Engineer: How does an antibody Fv grip a site where exposed arginines and aspartates lie beside a nonpolar patch between helices? The target is a MerR family transcriptional regulator from Actinomycetes.

Target sequence: MTGPTVGVFAISVAAEMAGTNVQNLRVYERKGLVDPDRTAGGTRLYSRDDVDRLSRIRDLLDLGLNLAGIAAVLQLEAENARLRQEVLRLRDARRA

Starting design: VH: QVQLVQSGAEVKKPGASVKVSCKASGYAFLNSKYHWVRQAPGQGLEWMGRIGALLAILKYAPRLQDRVTMTRDTSTSTVYMELSSLRSEDTAVYYCARESYEDDPNYWGQGTTVTVSS VL: DVVMTQSPLSLPVTLGQPASISCKSSQSLLDDDGDLYLHWFQQRPGQSPRRLIYKGSNRASGVPDRFSGSGSGTDFTLKISRVEAEDVGVYYCMQDLRIPHTFGQGTRLEIK

In silico complex, binder last:
């Protein structure tokens, strides 16, 4: 780790980390799959969360899902994670 | 053909909240980002933020980020903008707009007038 | 914030004559790929805005070829070669390189 400011990646680094290419990241941005920030000089910067999402999207595309299917899976995964957290919270409250 | 139909005019008192809806017709709802832009009477345009329909990824104007909430409902193809702690300077016409890529048509809703008066 | 400055703010034009609107940005609107993030919008009286020009010089679908855009990374121009009655309205330049996206003040075009 290069210090507490690590987690901002240029487009070529993000593409390599996500196992895809720069052109795909431009397409994904246009389709709303990622929405990176920019520097003052206009350079795209991707977060660790962005790279993790891009990697997941690549895996789902490889499974043959279209954009709607990917969105549905990602939404269900997020809701599942939220519900798991709530179950743990309710279980801890009952034990306390 | 794509159309954006917004909810009706609102009159609010200072301190209240307003929620404006924008219903998109057409199959391409999930493939688009939706912007909210407002226009005070006799004034220019102010960008408020955008939401991607597919993953609900948000970007807010920093000046409004503490008071604005944008959401979408994929089952109804609708985006929402909620502005809280209203002030008289929030009186404006509020537009939703579908983001265009290249020569794709740029669709805007008809606008929703929000009047904030004591 | 990127400041977008338009001139003139009021532009009376004789029907059939050319019109020119200037827009200057407080910083370059080129990204590192050389894409230009400057767009022009038209708002006719009582209507929602519509996009005329995207990426500095490209006409949006359905926009007449009498509209043209040009410019560099900070200085941009919208030209109308022959103003028609339907061109009355307010014209805005807009940048979407940086958040917040920002508009110029608007140029009101009128037929004199």

Analyst: The structures are computed, and every effect on binding is a judgment from a structure prediction model's assessment of the interface, not a measurement. Numbering is sequential along each chain. Binder residues carry VH or VL, and unprefixed residues belong to the target.

At the start, VH L54 and VH L55 in CDR-H2 cover L33, A71 and L74, while VH K33, VH R50 and VH K59 pair with D35 or D37. Aspartates in CDR-L1 face R26, R38 and R44.

Engineer: What happens in the first round, with VL D31L/D32I/D35Q?

Analyst: This is predicted to destabilize the complex greatly. In the starting design, VL D31 forms salt bridges with R38 and R44, VL D32 rests against T43, and VL D35 pairs with R26. The mutant cannot be placed reliably, so its contacts are unknown, but removing three negative charges beside an arginine cluster is a likely cause.

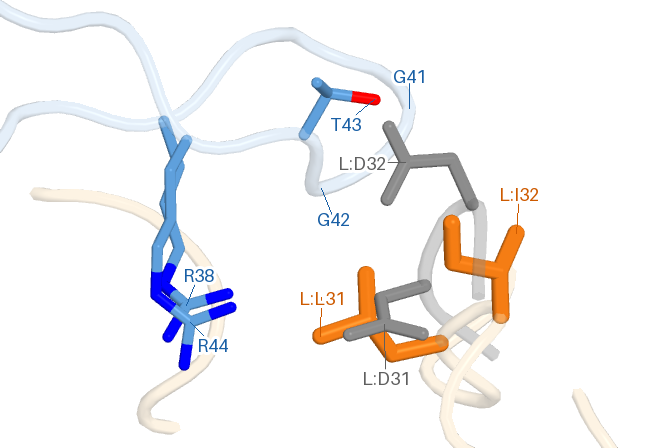
VL D31L/D32I near R38, T43 and R44, with old side chains gray, new ones orange and target residues blue. Throughout, dashed lines are the polar contacts of just the one model drawn; some don't hold up in repeat predictions, and the text doesn't count them.

Engineer: What about VH I57H?

Analyst: It is predicted to destabilize the complex, so the starting design remains the running best. The isoleucine lies against V34 and D35. A more polar ring may fit that spot less well, although the mutant's pose is too uncertain to show how.

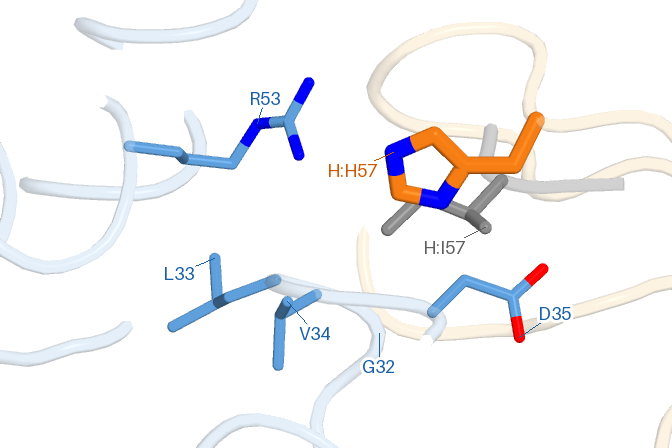
VH I57H beside L33, V34 and D35.

Engineer: And VH A53P, in the same loop?

Analyst: Proline is predicted to stabilize the complex and is carried forward. Alanine has no consistent target contact, whereas proline sits against K31 and G32. Neighboring VH L54 also reaches K31, though VH K33 loses its salt bridge to D35. The ring probably adds contact surface while restricting the loop to a suitable shape.

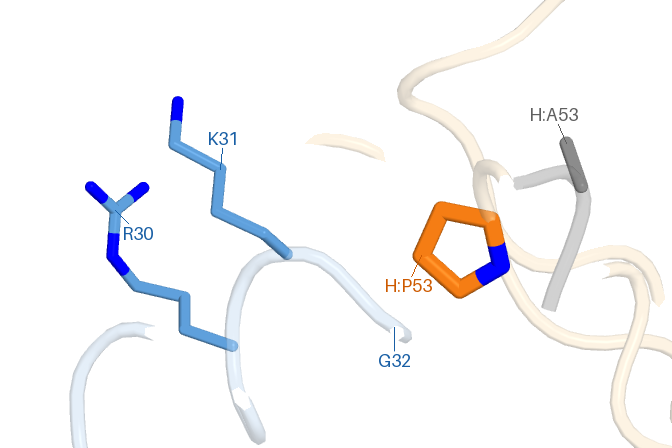
VH A53P with R30, K31 and G32.

Engineer: How does VH P53L/L54Y/L55F fare with VL L97I?

Analyst: Predicted stability is about the same, and the running best stays. VH L53 only grazes G32. VH Y54 keeps L33 and A71 but trades K31 for L67, while VH F55 keeps L33 and L74 and extends to the target's R53, R56 and I57. VL I97 holds R38 but loses G42. These new contacts, with others from CDR-H1, may offset the losses.

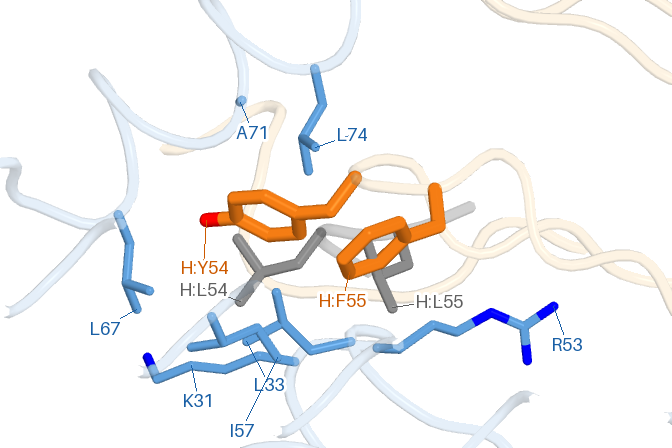
VH L54Y/L55F near L33, R53, L67 and L74, with the old binder laid onto the new pose.

Engineer: What comes of VH N31D/Y101M with VL Y37L?

Analyst: Together they are predicted to stabilize the complex, giving a new running best. The direct contacts explain little: VH D31 brushes K31, VH position 101 has no steady partner before or after, and VL L37 gives up the tyrosine's hydrogen bond to R38. Elsewhere, VH L54 and VH L55 gain backbone-to-backbone hydrogen bonds with K31 and G32 respectively, and VH L54 reaches A68. Better seating of CDR-H2 may be the benefit, but no single mutation can be credited.

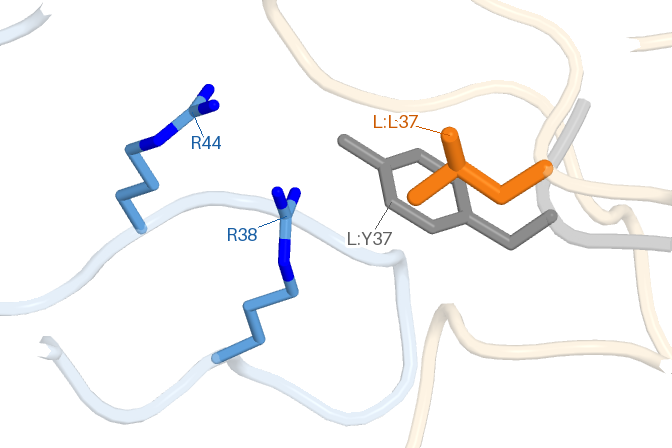
VL Y37L beside R38 and R44.

Engineer: Next is VH A28G/P105S/N106F with VL R98L.

Analyst: This set is predicted to stabilize the complex, and all four mutations are kept. The three VH positions have no steady target contact in either form. VL R98 touches A40, and its leucine replacement adds R38. Removing a positive charge near that arginine plausibly helps. VH M101 also gains contact with R30 and VH E102 a salt bridge to K31, so an indirect effect on CDR-H3 is possible too.

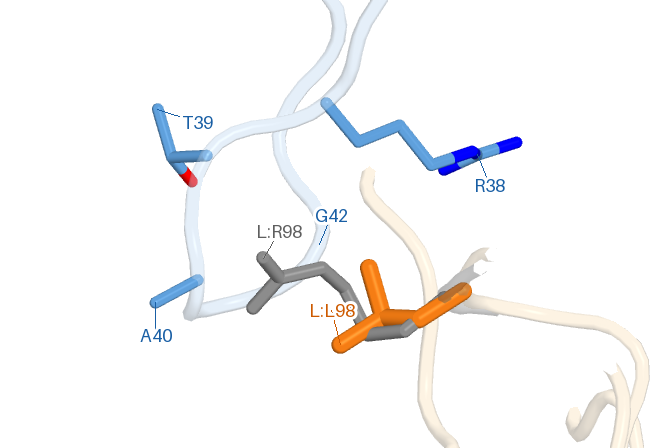
VL R98L with R38, T39 and A40.

Engineer: What does VH L54F do alongside VL D33W/L98D?

Analyst: Strong destabilization is predicted. VH L54 contacts K31, L33, A68 and A71, but phenylalanine retains only A71. VL W33 spreads over the surface around R26 at the cost of salt bridges to R26 and R44, and VL D98 lets go of R38 and A40. Any of these losses could contribute.

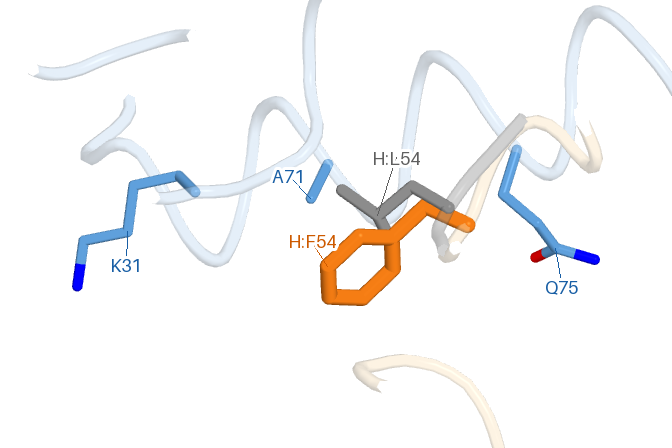
VH L54F near K31, A71 and Q75, with the old binder laid onto the new pose.

Engineer: And VH D31Y/L54T/I57W?

Analyst: These are predicted to destabilize the complex severely. VH Y31 gains contact with K31, A68 and A71, and VH W57 adds hydrogen bonds to the backbone of G32 and V34. However, the small, polar VH T54 only skims the target, and VH L55 loses L33 and its bond to G32. The added contacts apparently cannot make up for unseating the tip of CDR-H2.

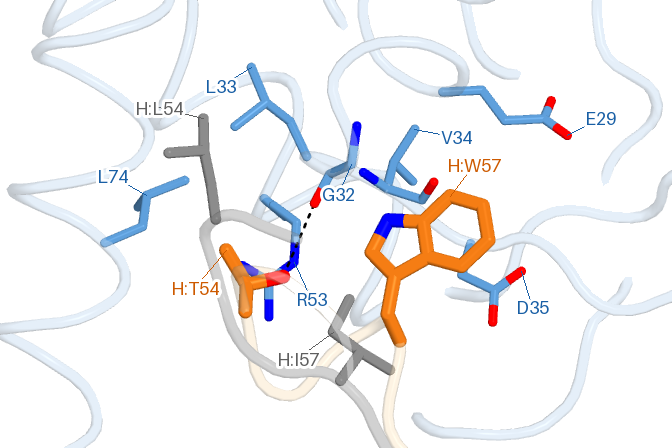
VH L54T/I57W near G32, L33, V34 and D35, with the old binder laid onto the new pose.

Engineer: How about VH P53S/L54F/E102L with VL L97Q?

Analyst: The prediction is a large destabilization. Here VH F54 keeps the leucine's nonpolar partners and adds L67, but lacks the backbone bond to Q75. VH S53 replaces proline's packing with a hydrogen bond to the K31 backbone, VH L102 cannot form the salt bridge to K31, and VL Q97 loses R38. The cost may be spread across several positions.

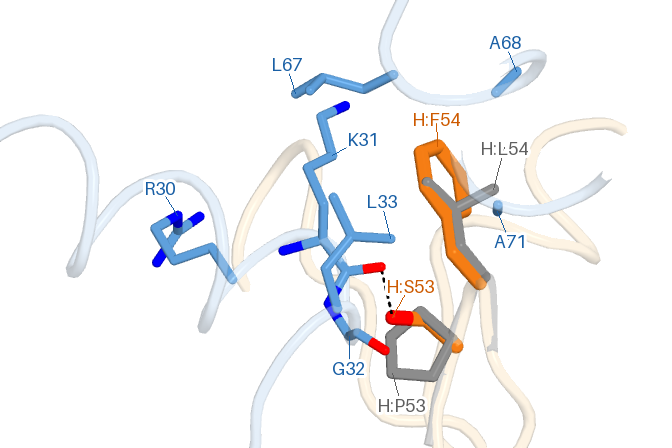
VH P53S/L54F with K31, L33, L67 and A71.

Engineer: What follows from VH L55E/I57T/K59N?

Analyst: It is predicted to destabilize the complex sharply. VH L55 lies against L33, A71, L74 and Q75, whereas glutamate finds no lasting contact, probably because a charge is costly to bury there. VH T57 still meets V34 and D35. VH N59 hydrogen-bonds to D35 but forfeits the lysine's salt bridge to D37.

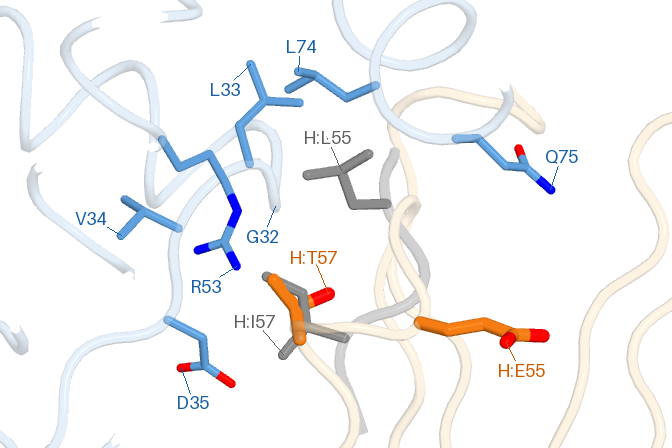
VH L55E/I57T near L33, V34, D35 and L74.

Engineer: What does VH L54F do alone?

Analyst: By itself it is predicted to destabilize the complex greatly. Its contacts shrink to A71, and the backbone bonds to K31 and Q75 disappear. The neighbors suffer too: VH P53 loses K31, and VH L55 loses A71 and its bond to G32. The rigid ring seems to fit this loop's setting less well than leucine, which could account for much of the loss in the earlier rounds containing it.

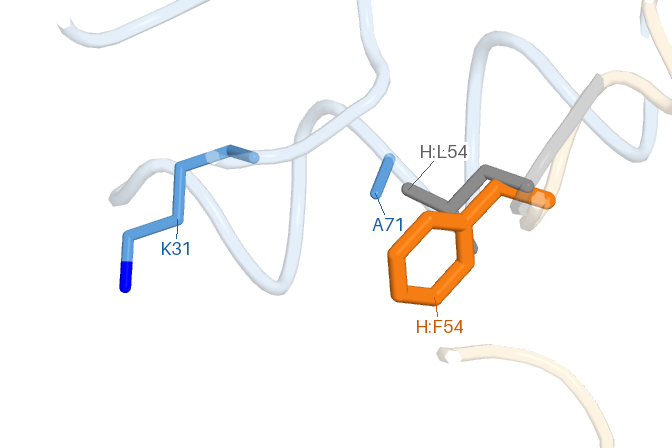
VH L54F with K31 and A71, with the old binder laid onto the new pose.

Engineer: And VH K33R?

Analyst: It leaves predicted stability essentially unchanged and is not kept. In the running best this lysine has no steady target partner, and arginine finds none either.

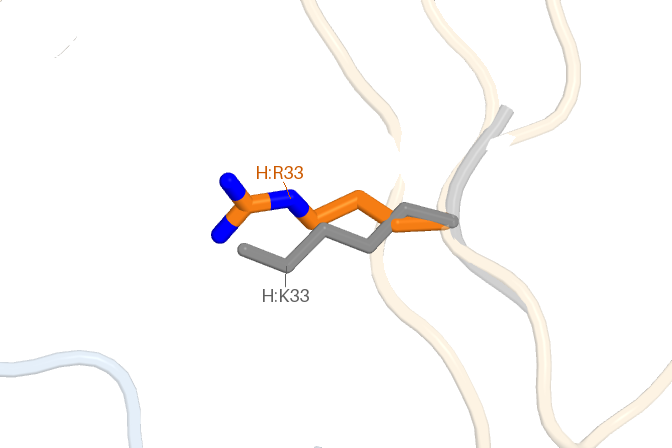
VH K33R, with no target residue close enough to be drawn.

Engineer: What about VH L54Y/K59L with VL D31E/L98Y?

Analyst: This round is predicted to destabilize the complex heavily. VH Y54 loses L33 and both backbone bonds, and VH L59 loses the D37 salt bridge and the bond to D35. VL E31 preserves the bridges to R38 and R44 but comes near the like charge of E29. VL Y98 trades packing for a hydrogen bond to the A40 backbone. Since VH L54Y also appears in a neutral combination, its cost may depend on its neighbors.

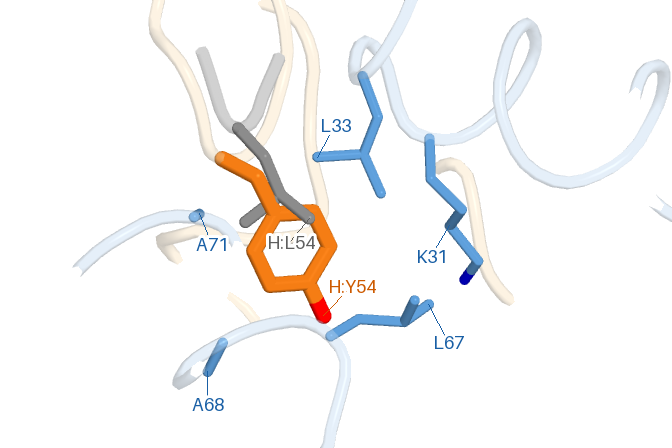
VH L54Y among K31, L33, L67, A68 and A71.

Engineer: What happens with the reversion VH P53A?

Analyst: Restoring alanine is predicted to destabilize the complex. Contact with K31 and G32 disappears at this position, and VH L54 loses its backbone bond to Q75. This supports the idea that proline both touches the target and positions the next residue.

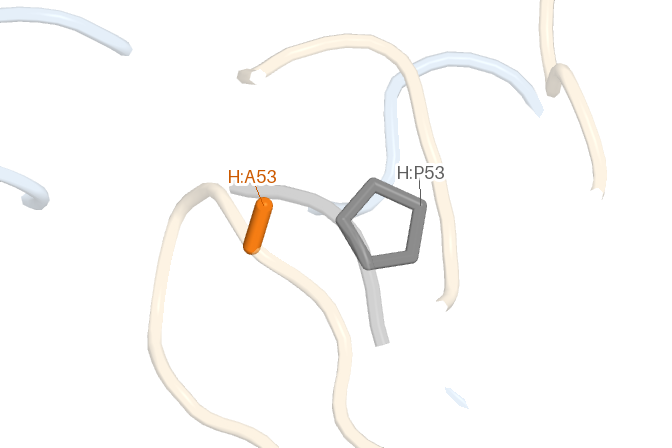
VH P53A, with the old binder laid onto the new pose and no target residue close enough to be drawn.

Engineer: And VH P53L/E102L with VL L97G?

Analyst: A large destabilization is predicted. Neither new leucine holds on to the target, so the proline's packing and the salt bridge to K31 are gone. VL G97, lacking a side chain, only brushes R38. VH L54 also loses K31 and A68, and a restored salt bridge from VH K33 to D35 evidently does not compensate.

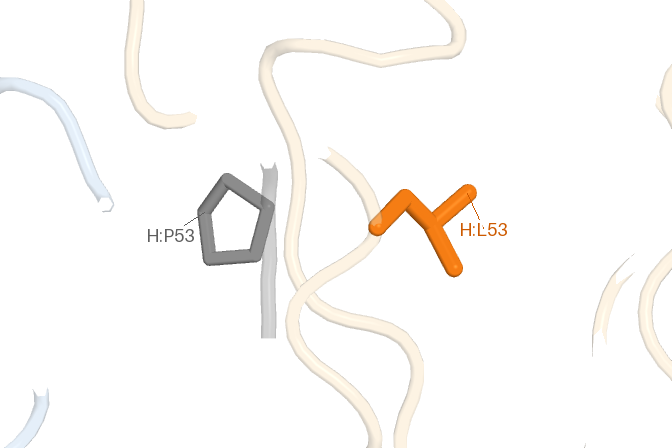
VH P53L, with the old binder laid onto the new pose and no target residue near enough to show.

Engineer: How does VH D31N/P53A fare with VL D32E/L98R?

Analyst: The combination is predicted to destabilize the complex greatly. VH N31 grazes K31 much as aspartate does, but VH A53 loses the proline's contacts and VH L54 slips from K31 and A68. VL E32 keeps R44 while switching from R38 to R26. VL R98 bonds to the R38 backbone, yet returns positive charge to a basic region. VH P53A alone costs less, so the other mutations probably add to the loss.

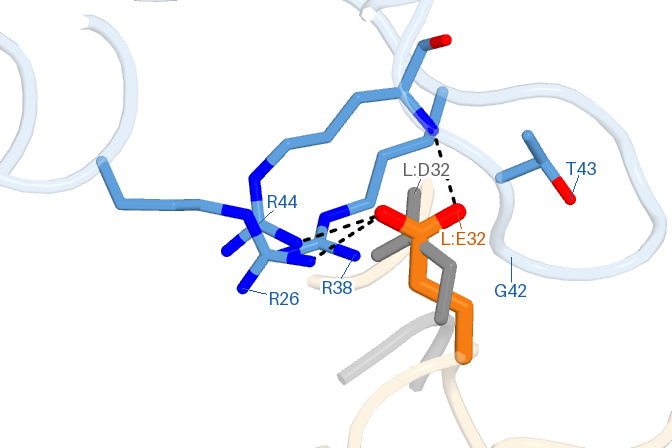
VL D32E with R26, R38, T43 and R44.

Engineer: What about VH D31G with VL D31T/L98F?

Analyst: These are predicted to destabilize the complex. VL T31 loses the salt bridges to R38 and R44, VL F98 exchanges R38 for G42, and VH G31 gives up a faint contact with K31. The CDR-H2 backbone bonds to K31 and G32 also vanish. The missing charge pairs are a plausible cause, though this round does not isolate them.

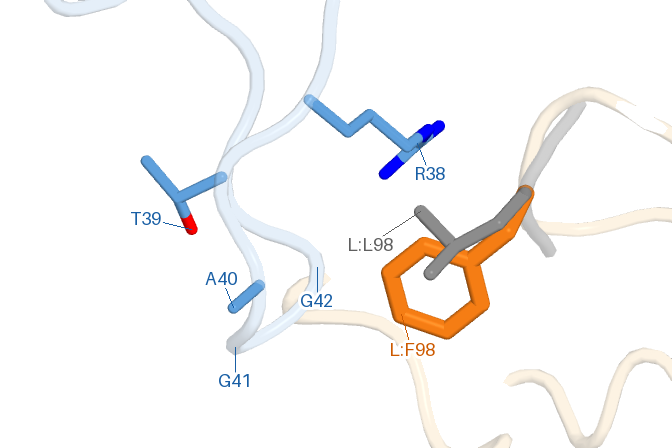
VL L98F near R38, A40 and G42.

Engineer: Which design is best overall?

Analyst: It carries VH A28G/N31D/A53P/Y101M/P105S/N106F and VL Y37L/R98L. Together these are predicted to stabilize the complex greatly relative to the start, and the interface is modelled with confidence.

Final design: VH: QVQLVQSGAEVKKPGASVKVSCKASGYGFLDSKYHWVRQAPGQGLEWMGRIGPLLAILKYAPRLQDRVTMTRDTSTSTVYMELSSLRSEDTAVYYCARESMEDDSFYWGQGTTVTVSS VL: DVVMTQSPLSLPVTLGQPASISCKSSQSLLDDDGDLLLHWFQQRPGQSPRRLIYKGSNRASGVPDRFSGSGSGTDFTLKISRVEAEDVGVYYCMQDLLIPHTFGQGTRLEIK

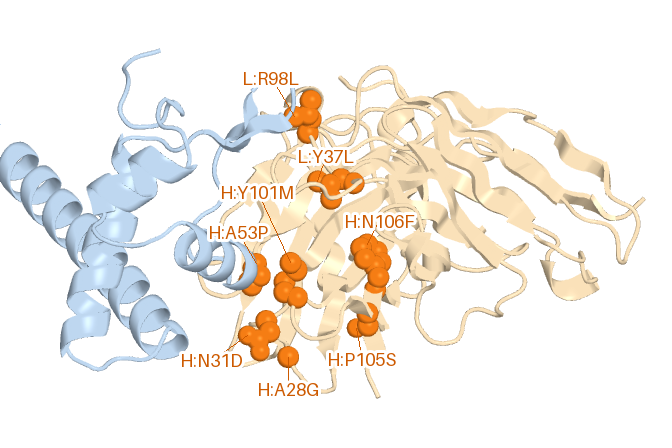
The whole final complex, with the target pale blue, the binder pale orange and side chains that differ from the start as orange spheres.

Engineer: So what does this target want from a binder?

Analyst: The predictions favor a CDR-H2 seated closely against K31, G32 and the nonpolar patch of L33, A68, A71 and L74. Single mutations support proline over alanine at VH 53, leucine over phenylalanine at VH 54, and isoleucine over histidine at VH 57, beside V34. A nonpolar VH 55 completes that surface.

Around it they favor complementary charge, on the less direct evidence of contacts and combined mutations. VH R50 and VH K59 meet D35 and D37, VH E102 meets K31, and aspartates at VL 31, 32 and 33 face R26, R38 and R44. Leucines at VL 97 and 98 suit the stretch from R38 to G42.

They disfavor combinations that strip acids from CDR-L1, put polar side chains at VH 54 or 55, or place a charge at VL 98. Bulkier residues can add contacts, but here they bring no predicted gain when the loop's backbone bonds or the surrounding salt bridges are lost.